Side-chain substitutions in a minibinder directed at L-rhamnose mutarotase

The target was L-rhamnose mutarotase from Bacteroides thetaiotaomicron, an enzyme that interconverts the anomers of L-rhamnose. The site comprised helices and adjoining loops, where charged side chains surrounded aromatic ones, and was addressed with a helical minibinder of 76 residues. All structures were computed, and each effect on binding was judged from the predicted interface rather than measured.

Target sequence: MKREAFKMYLKPGYEAEYEKRHAAIWPELKALLSKNGVSDYSIYWDKETNILFAFQKTEGEGGSQDLGNTEIVQKWWDYMADIMEVNPDNSPVSIPLPEVFHMD

Starting binder, the initial parent sequence: SSNMSVRELVEELVRMIKSGDGDWKRERALLQELKERNPELADAVQKLDAAEYGEDEERFEEALARIRELLREEDQ

Computed backbone of the complex, before any changes:
Amino acid sequence: MKREAFKMYLKPGYEAEYEKRHAAIWPELKALLSKNGVSDYSIYWDKETNILFAFQKTEGEGGSQDLGNTEIVQKWWDYMADIMEVNPDNSPVSIPLPEVFHMD
Amino acid sequence: SSNMSVRELVEELVRMIKSGDGDWKRERALLQELKERNPELADAVQKLDAAEYGEDEERFEEALARIRELLREEDQ
């Protein structure tokens, strides 16, 4: 089990919509993430910067950001693209953050 | 592909979304073509698709209504 962190960028004014969409996360997407070893997935919003800080545990070679070759993830990204900063393929701009401290 | 009118693109996309039939990559390519020609319609169609995945009947009907409204404007 590996801990991973990354940041993404929310467009200004969309924090309530971001939260609403994740509260109604698609059942098939949730199932796919779990099937691919993603757990303890939390996303925090920094109001001052509109940066989203994401944390997850992974059991495999990659995490949630590595599943774009699936229909369900690509369509989720397409759906979320109107409220986030995205790459040309609509994947969210996502910057990995190195872990500098951990305590059990 | 590029021989379809905006209305024909929307109708084909809605048909594919409702049926779940067909190649999702072709569906995505048609949506991209629609986006280049009418971004508001493309957004509404994408929202329809998202509502289907989310099993959200209310949002699905809202998206359909929005599509109908925008098609009337396109025909003007």
């Amino acid at each position: 089990m590996k801990r991973e962190a990354f940041k993404m960028y929310l467009k200004p004014g969309y924090e309530a919509e971001y939260e609403k969409r994740h509260a109604a996360i698609w059942p098939e997407l949730k199932a796919l993430l779990s099937k691919n070893g993603v757990s303890d997935y939390s996303i925090y919003w920094d109001k001052e910067t509109n940066i989203l800080f994401a944390f997850q545990k992974t059991e495999g070679e990659g995490g949630s950001q590595d599943l774009g070759n699936t229909e369900i993830v690509q369509k989720w990204w397409d759906y979320m693209a109107d409220i986030m900063e995205v790459n040309p393929d609509n994947s969210p701009v996502s910057i990995p953050l190195p872990e500098v401290f951990h305590m059990d | 592909s590029s021989n379809m009118s905006v209305r024909e693109l929307v109708e084909e996309l809605v048909r594919m979304i409702k049926s779940g039939d067909g190649d999702w990559k072709r569906e995505r390519a048609l949506l991209q073509e629609l986006k280049e020609r009418n971004p508001e319609l493309a957004d509404a169609v994408q929202k329809l698709d998202a509502a289907e995945y989310g099993e959200d009947e209310e949002r699905f009907e809202e998206a359909l209504a929005r599509i109908r409204e925008l098609l009337r404007e396109e025909d003007q």

In the starting model, binder helix 3 placed A50 against target W26 and Y79, and Y53 against target W26, I72 and K75. From helix 2, binder W24 covered target T70, E71 and Q74. Salt bridges joined binder E27 and D49 to target K75, binder R28 to target D78, and binder K47 to target D82.

1. Our calculations indicated that W24H with Y53W disfavored complex formation. The smaller H24 lost target T70, although it reached K75 and hydrogen-bonded to Q74. Binder W53 retained the tyrosine's packing and added target E28, but gave up the hydrogen bonds to E71 and K75. Either loss could have been responsible, and the parent sequence was retained.

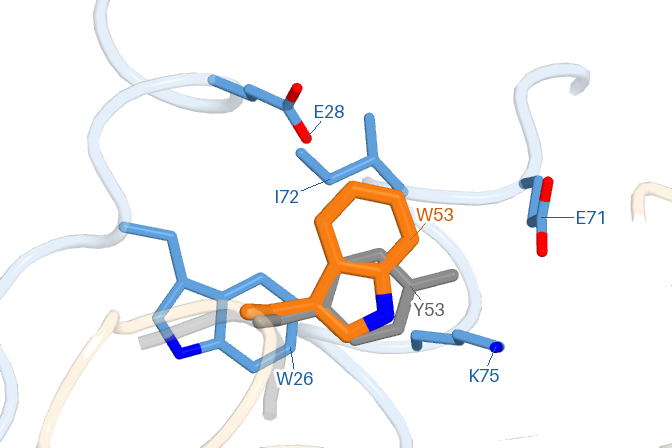
Y53W beside target W26, E28, E71, I72 and K75, with the old side chain gray, the new one orange and target residues blue. Here and below, any dashes link polar atoms that lie close in one sampled model; some don't hold up in repeat predictions, and the text doesn't count them.

2. Predicted binding with W24H and G54E worsened greatly. Binder G54, in helix 3, had only grazed target W26, and the variant could not be placed reliably. A glutamate may have been hard to accommodate there, but its effect was inseparable from the loss of the tryptophan.

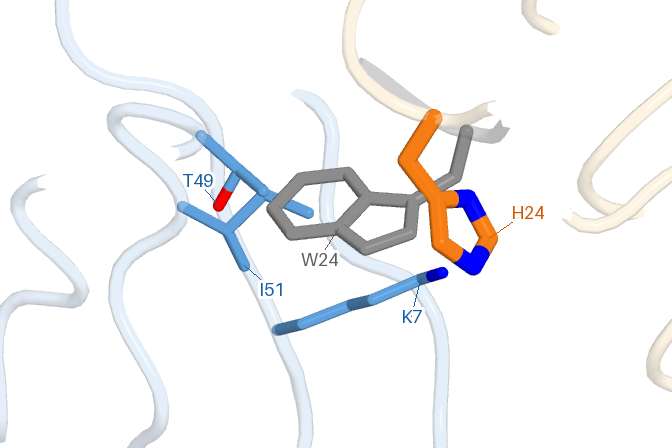
W24H, with the old binder superimposed on the new pose and target K7, T49 and I51 drawn.

3. The computed effect of G54L, L70V and E74L on binding was detrimental. Binder L70 and E74, in helix 4, had made no persistent target contact, and the new pose was uncertain. Added bulk at position 54 or altered packing within the binder might have contributed.

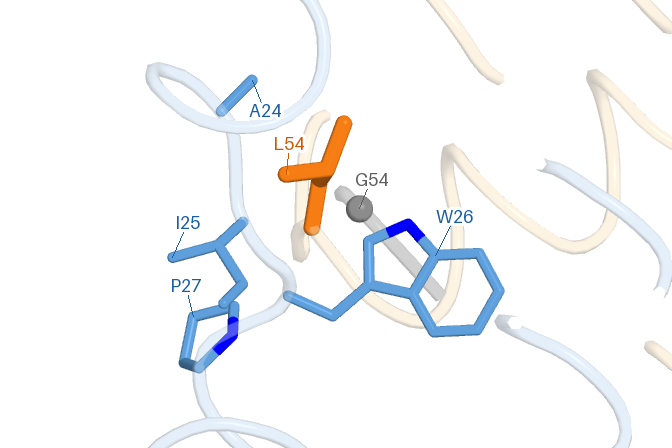
G54L with target A24, I25, W26 and P27.

4. Our calculations indicated that D43N with E55I was roughly neutral toward complex formation. In helix 3, N43 removed a negative charge near target D82, but binder K47 lost its salt bridge to that residue, so the changes may have offset each other. Loop position 55 brushed target P27 with either side chain. Neither substitution was kept.

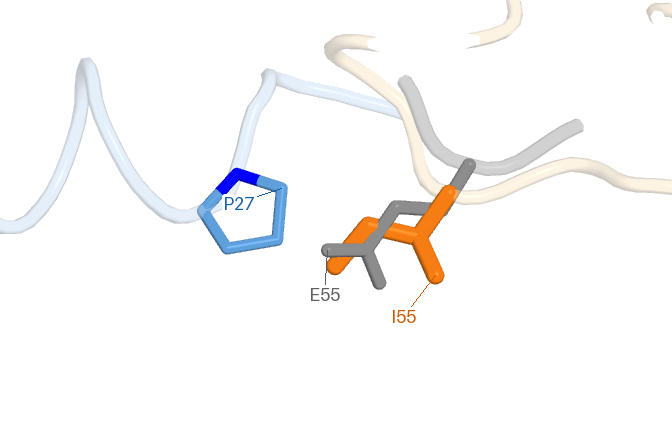
E55I with target P27.

5. Modelled binding with E27M and D49K deteriorated sharply, leaving no dependable pose. Both original carboxylates, on helices 2 and 3, had paired with target K75. Removing one and reversing the charge of the other probably turned attraction to this lysine into repulsion.

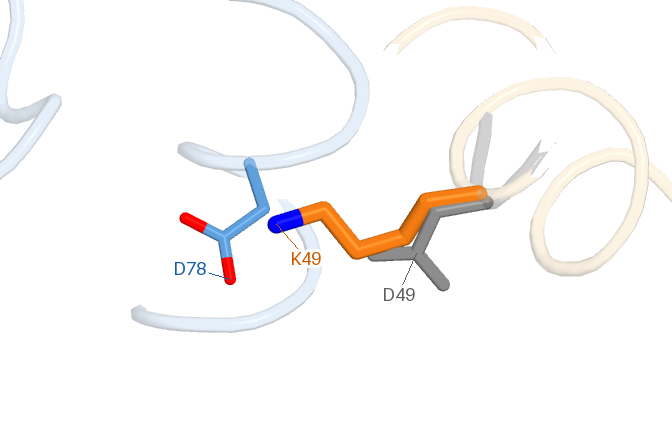
D49K and target D78, with the old binder overlaid on the new pose.

6. The predicted effect of W24Y, Y53F and R59Y on binding was unfavorable. Binder Y24 lay against target E71 and K75 but lost T70 and Q74. Binder F53 preserved the ring's packing but lacked the hydroxyl that had bonded to target E71 and K75. In helix 4, Y59 removed a positive charge near target K20 and only skimmed Y79. Aromatic character alone seemed insufficient to preserve the interface.

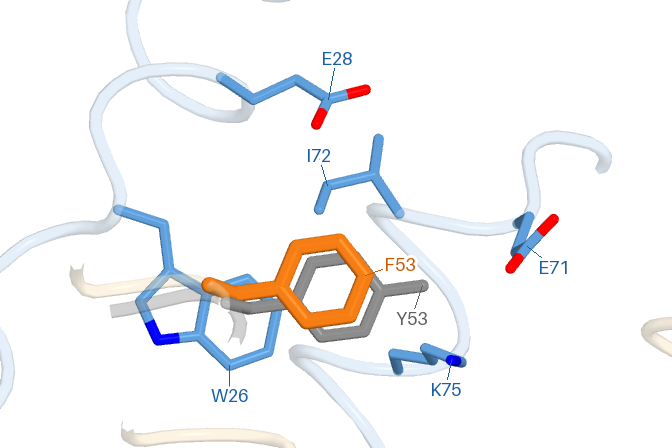
Y53F with target W26, E28, E71, I72 and K75.

7. In our calculations, W24K with K47N disfavored association. Binder K24 exchanged broad packing for a salt bridge to target E71 and sat near the like-charged K75. In helix 3, N47 traded the bridge to target D82 for a hydrogen bond to W26. The binder shifted, losing the links from its E27 to target K75 and from its A50 backbone to target W26, and the new polar contacts apparently did not compensate.

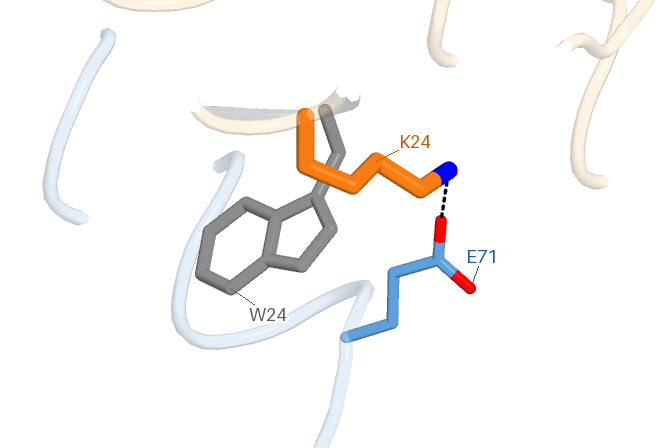
W24K and target E71, with the old binder superimposed on the new pose.

8. Binding with D43E, K47V and D49N, all in helix 3, was predicted to worsen. Binder E43 remained near the like-charged target D82, V47 lost the salt bridge to it, and N49 scarcely reached target K75. The loss of charge pairing offered the simplest explanation.

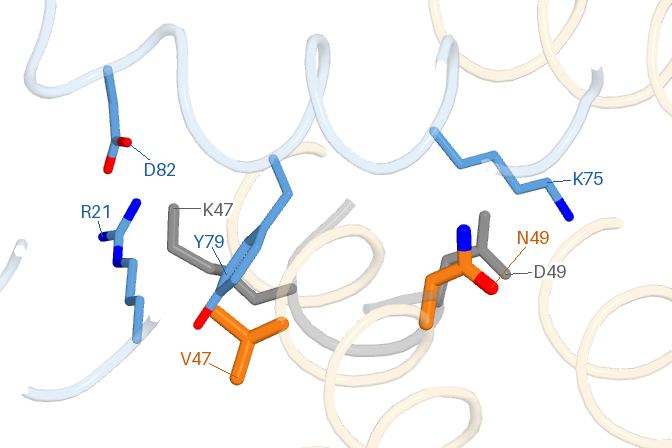
K47V and D49N with target R21, K75, Y79 and D82.

9. The modelled effect of W24M, R28H and Q46L on binding was strongly detrimental. Binder R28, in helix 2, had engaged target Q74, D78 and the backbone of D89, while Q46, in helix 3, had rested on target D78 and Y79. No reliable pose emerged, but losing both the tryptophan's surface and the arginine's reach plausibly loosened the hold of helix 2.

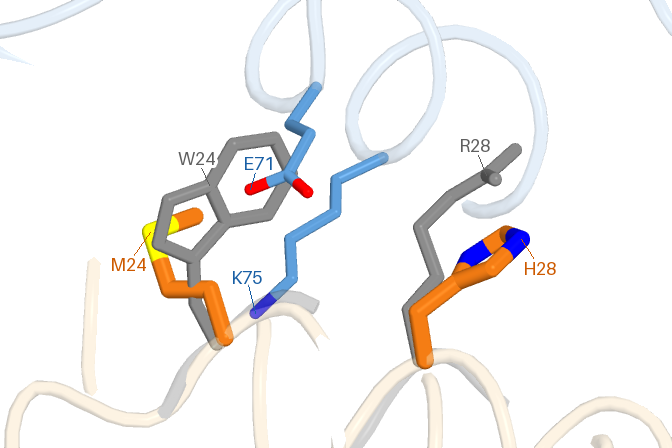
W24M and R28H with target E71 and K75, the old binder overlaid on the new pose.

10. Our calculations indicated that S5T, Q46L and E74L together favored complex formation. Binder L46 lay against target D78 and Y79 as glutamine had, perhaps offering the tyrosine ring a more suitable nonpolar neighbor, and binder R59 gained packing against target K20. Positions 5, in a loop, and 74 made no persistent target contact. No single substitution could be credited, and all three entered the parent sequence.

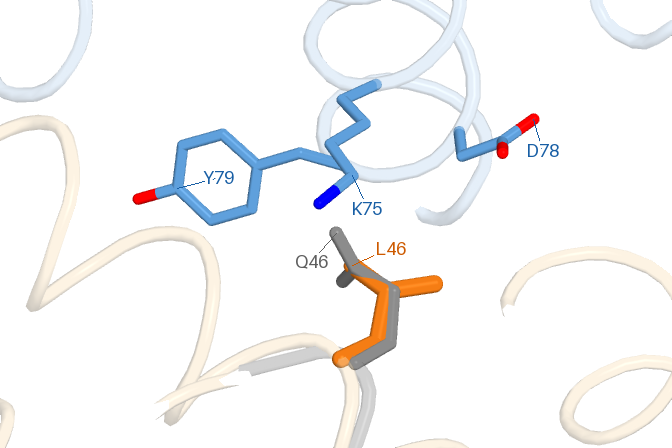
Q46L with target K75, D78 and Y79.

11. Predicted binding with L41F and D49N worsened relative to this new parent sequence. Position 41, in helix 3, stayed out of the interface, whereas N49 lost the salt bridge to target K75. The pose shifted and binder E27 also released that lysine, again suggesting that the negative charge at position 49 helped to seat the binder. The variant was discarded.

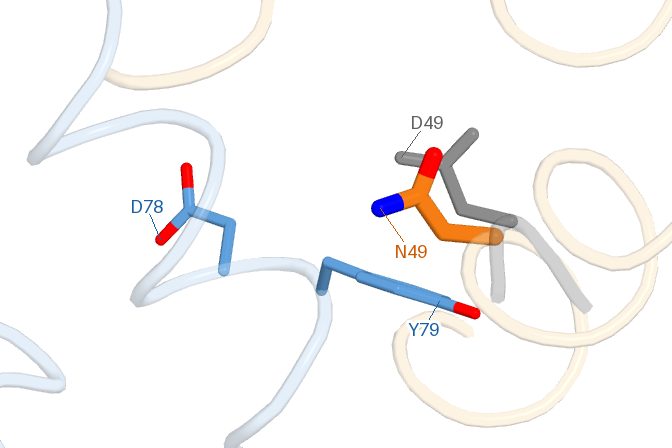
D49N with target D78 and Y79, the old binder superimposed on the new pose.

12. The computed effect of V14I and E36R on binding was favorable. Neither position, in helices 1 and 2 respectively, touched the target consistently before or after, so the contacts did not explain the gain. Both substitutions were carried forward.

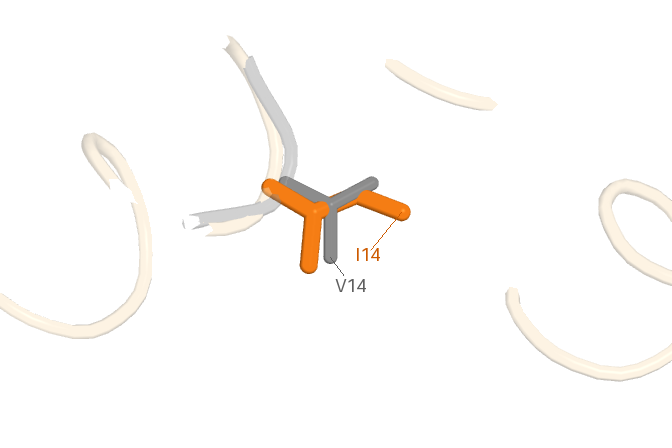
V14I, with no target residue near enough to be drawn.

13. Our calculations indicated that K47V with G54L strongly disfavored complex formation. Binder V47 again forfeited the salt bridge to target D82. Although L54 gained packing against target A24, binder W24 moved off target T70 and Q74. The lost charge, the added bulk or both may have disturbed the fit, and neither substitution was kept.

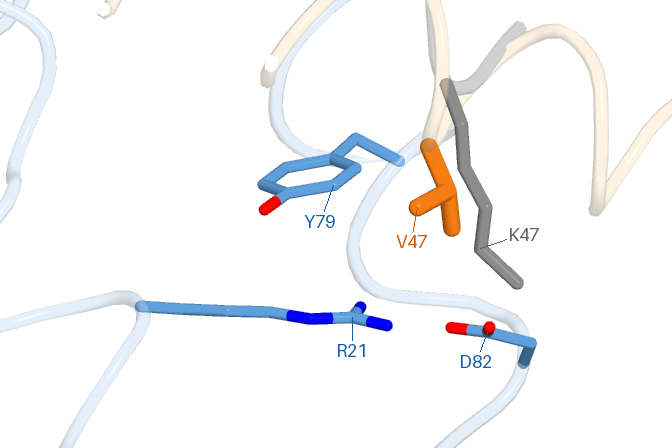
K47V with target R21, Y79 and D82.

14. Binding with R15A, Q32L and L41F was predicted to improve. These positions, in helices 1, 2 and 3, had no lasting target contact in either form. An effect on the binder's own fold was conceivable, but the contacts gave no explanation. All three substitutions were adopted.

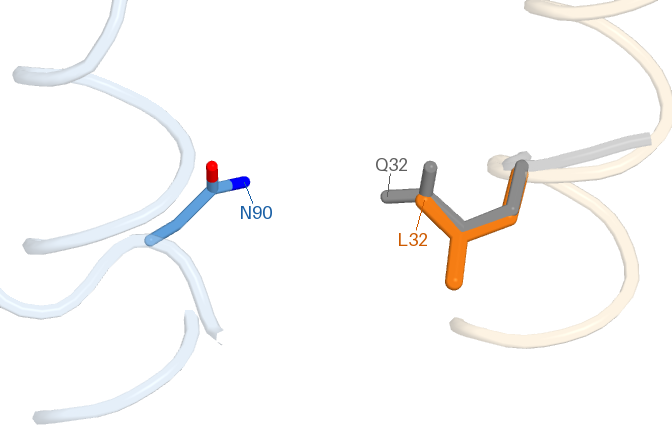
Q32L with target N90.

Variant 14 was the best design overall, with a confidently modelled interface and far better predicted binding than the start. It carried S5T, V14I, R15A, Q32L, E36R, L41F, Q46L and E74L.

Final sequence: SSNMTVRELVEELIAMIKSGDGDWKRERALLLELKRRNPEFADAVLKLDAAEYGEDEERFEEALARIRELLRELDQ

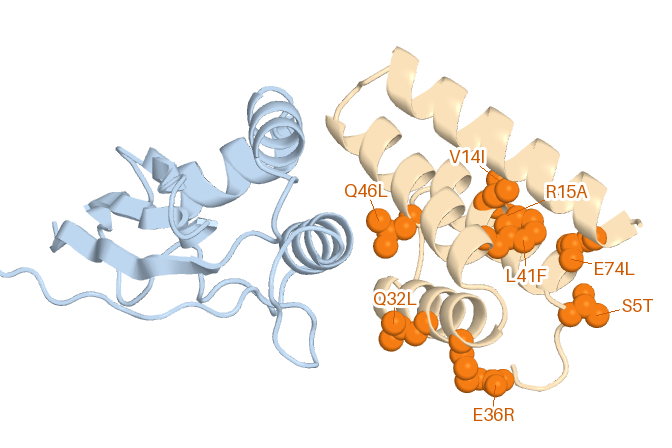
The final complex, with the target pale blue, the binder pale orange and side chains that differ from the start shown as orange spheres.

Taken together, the predictions favored a binder that combined aromatic packing with complementary charges. They favored tryptophan at position 24 over target T70, E71 and Q74, and tyrosine at 53, with its ring on target W26 and I72 and its hydroxyl bonded to K75. Acidic residues at binder positions 27 and 49 suited target K75, while basic ones at 28 and 47 suited target D78 and D82. Nonpolar L46 and the unvaried A50 covered target Y79, with the A50 backbone bonded to target W26. Variants that replaced binder W24 or Y53, removed those charges or enlarged G54 were all predicted to bind less well, although these changes were never tested singly. The predicted gains came from preserving this core while changing positions mostly outside the interface.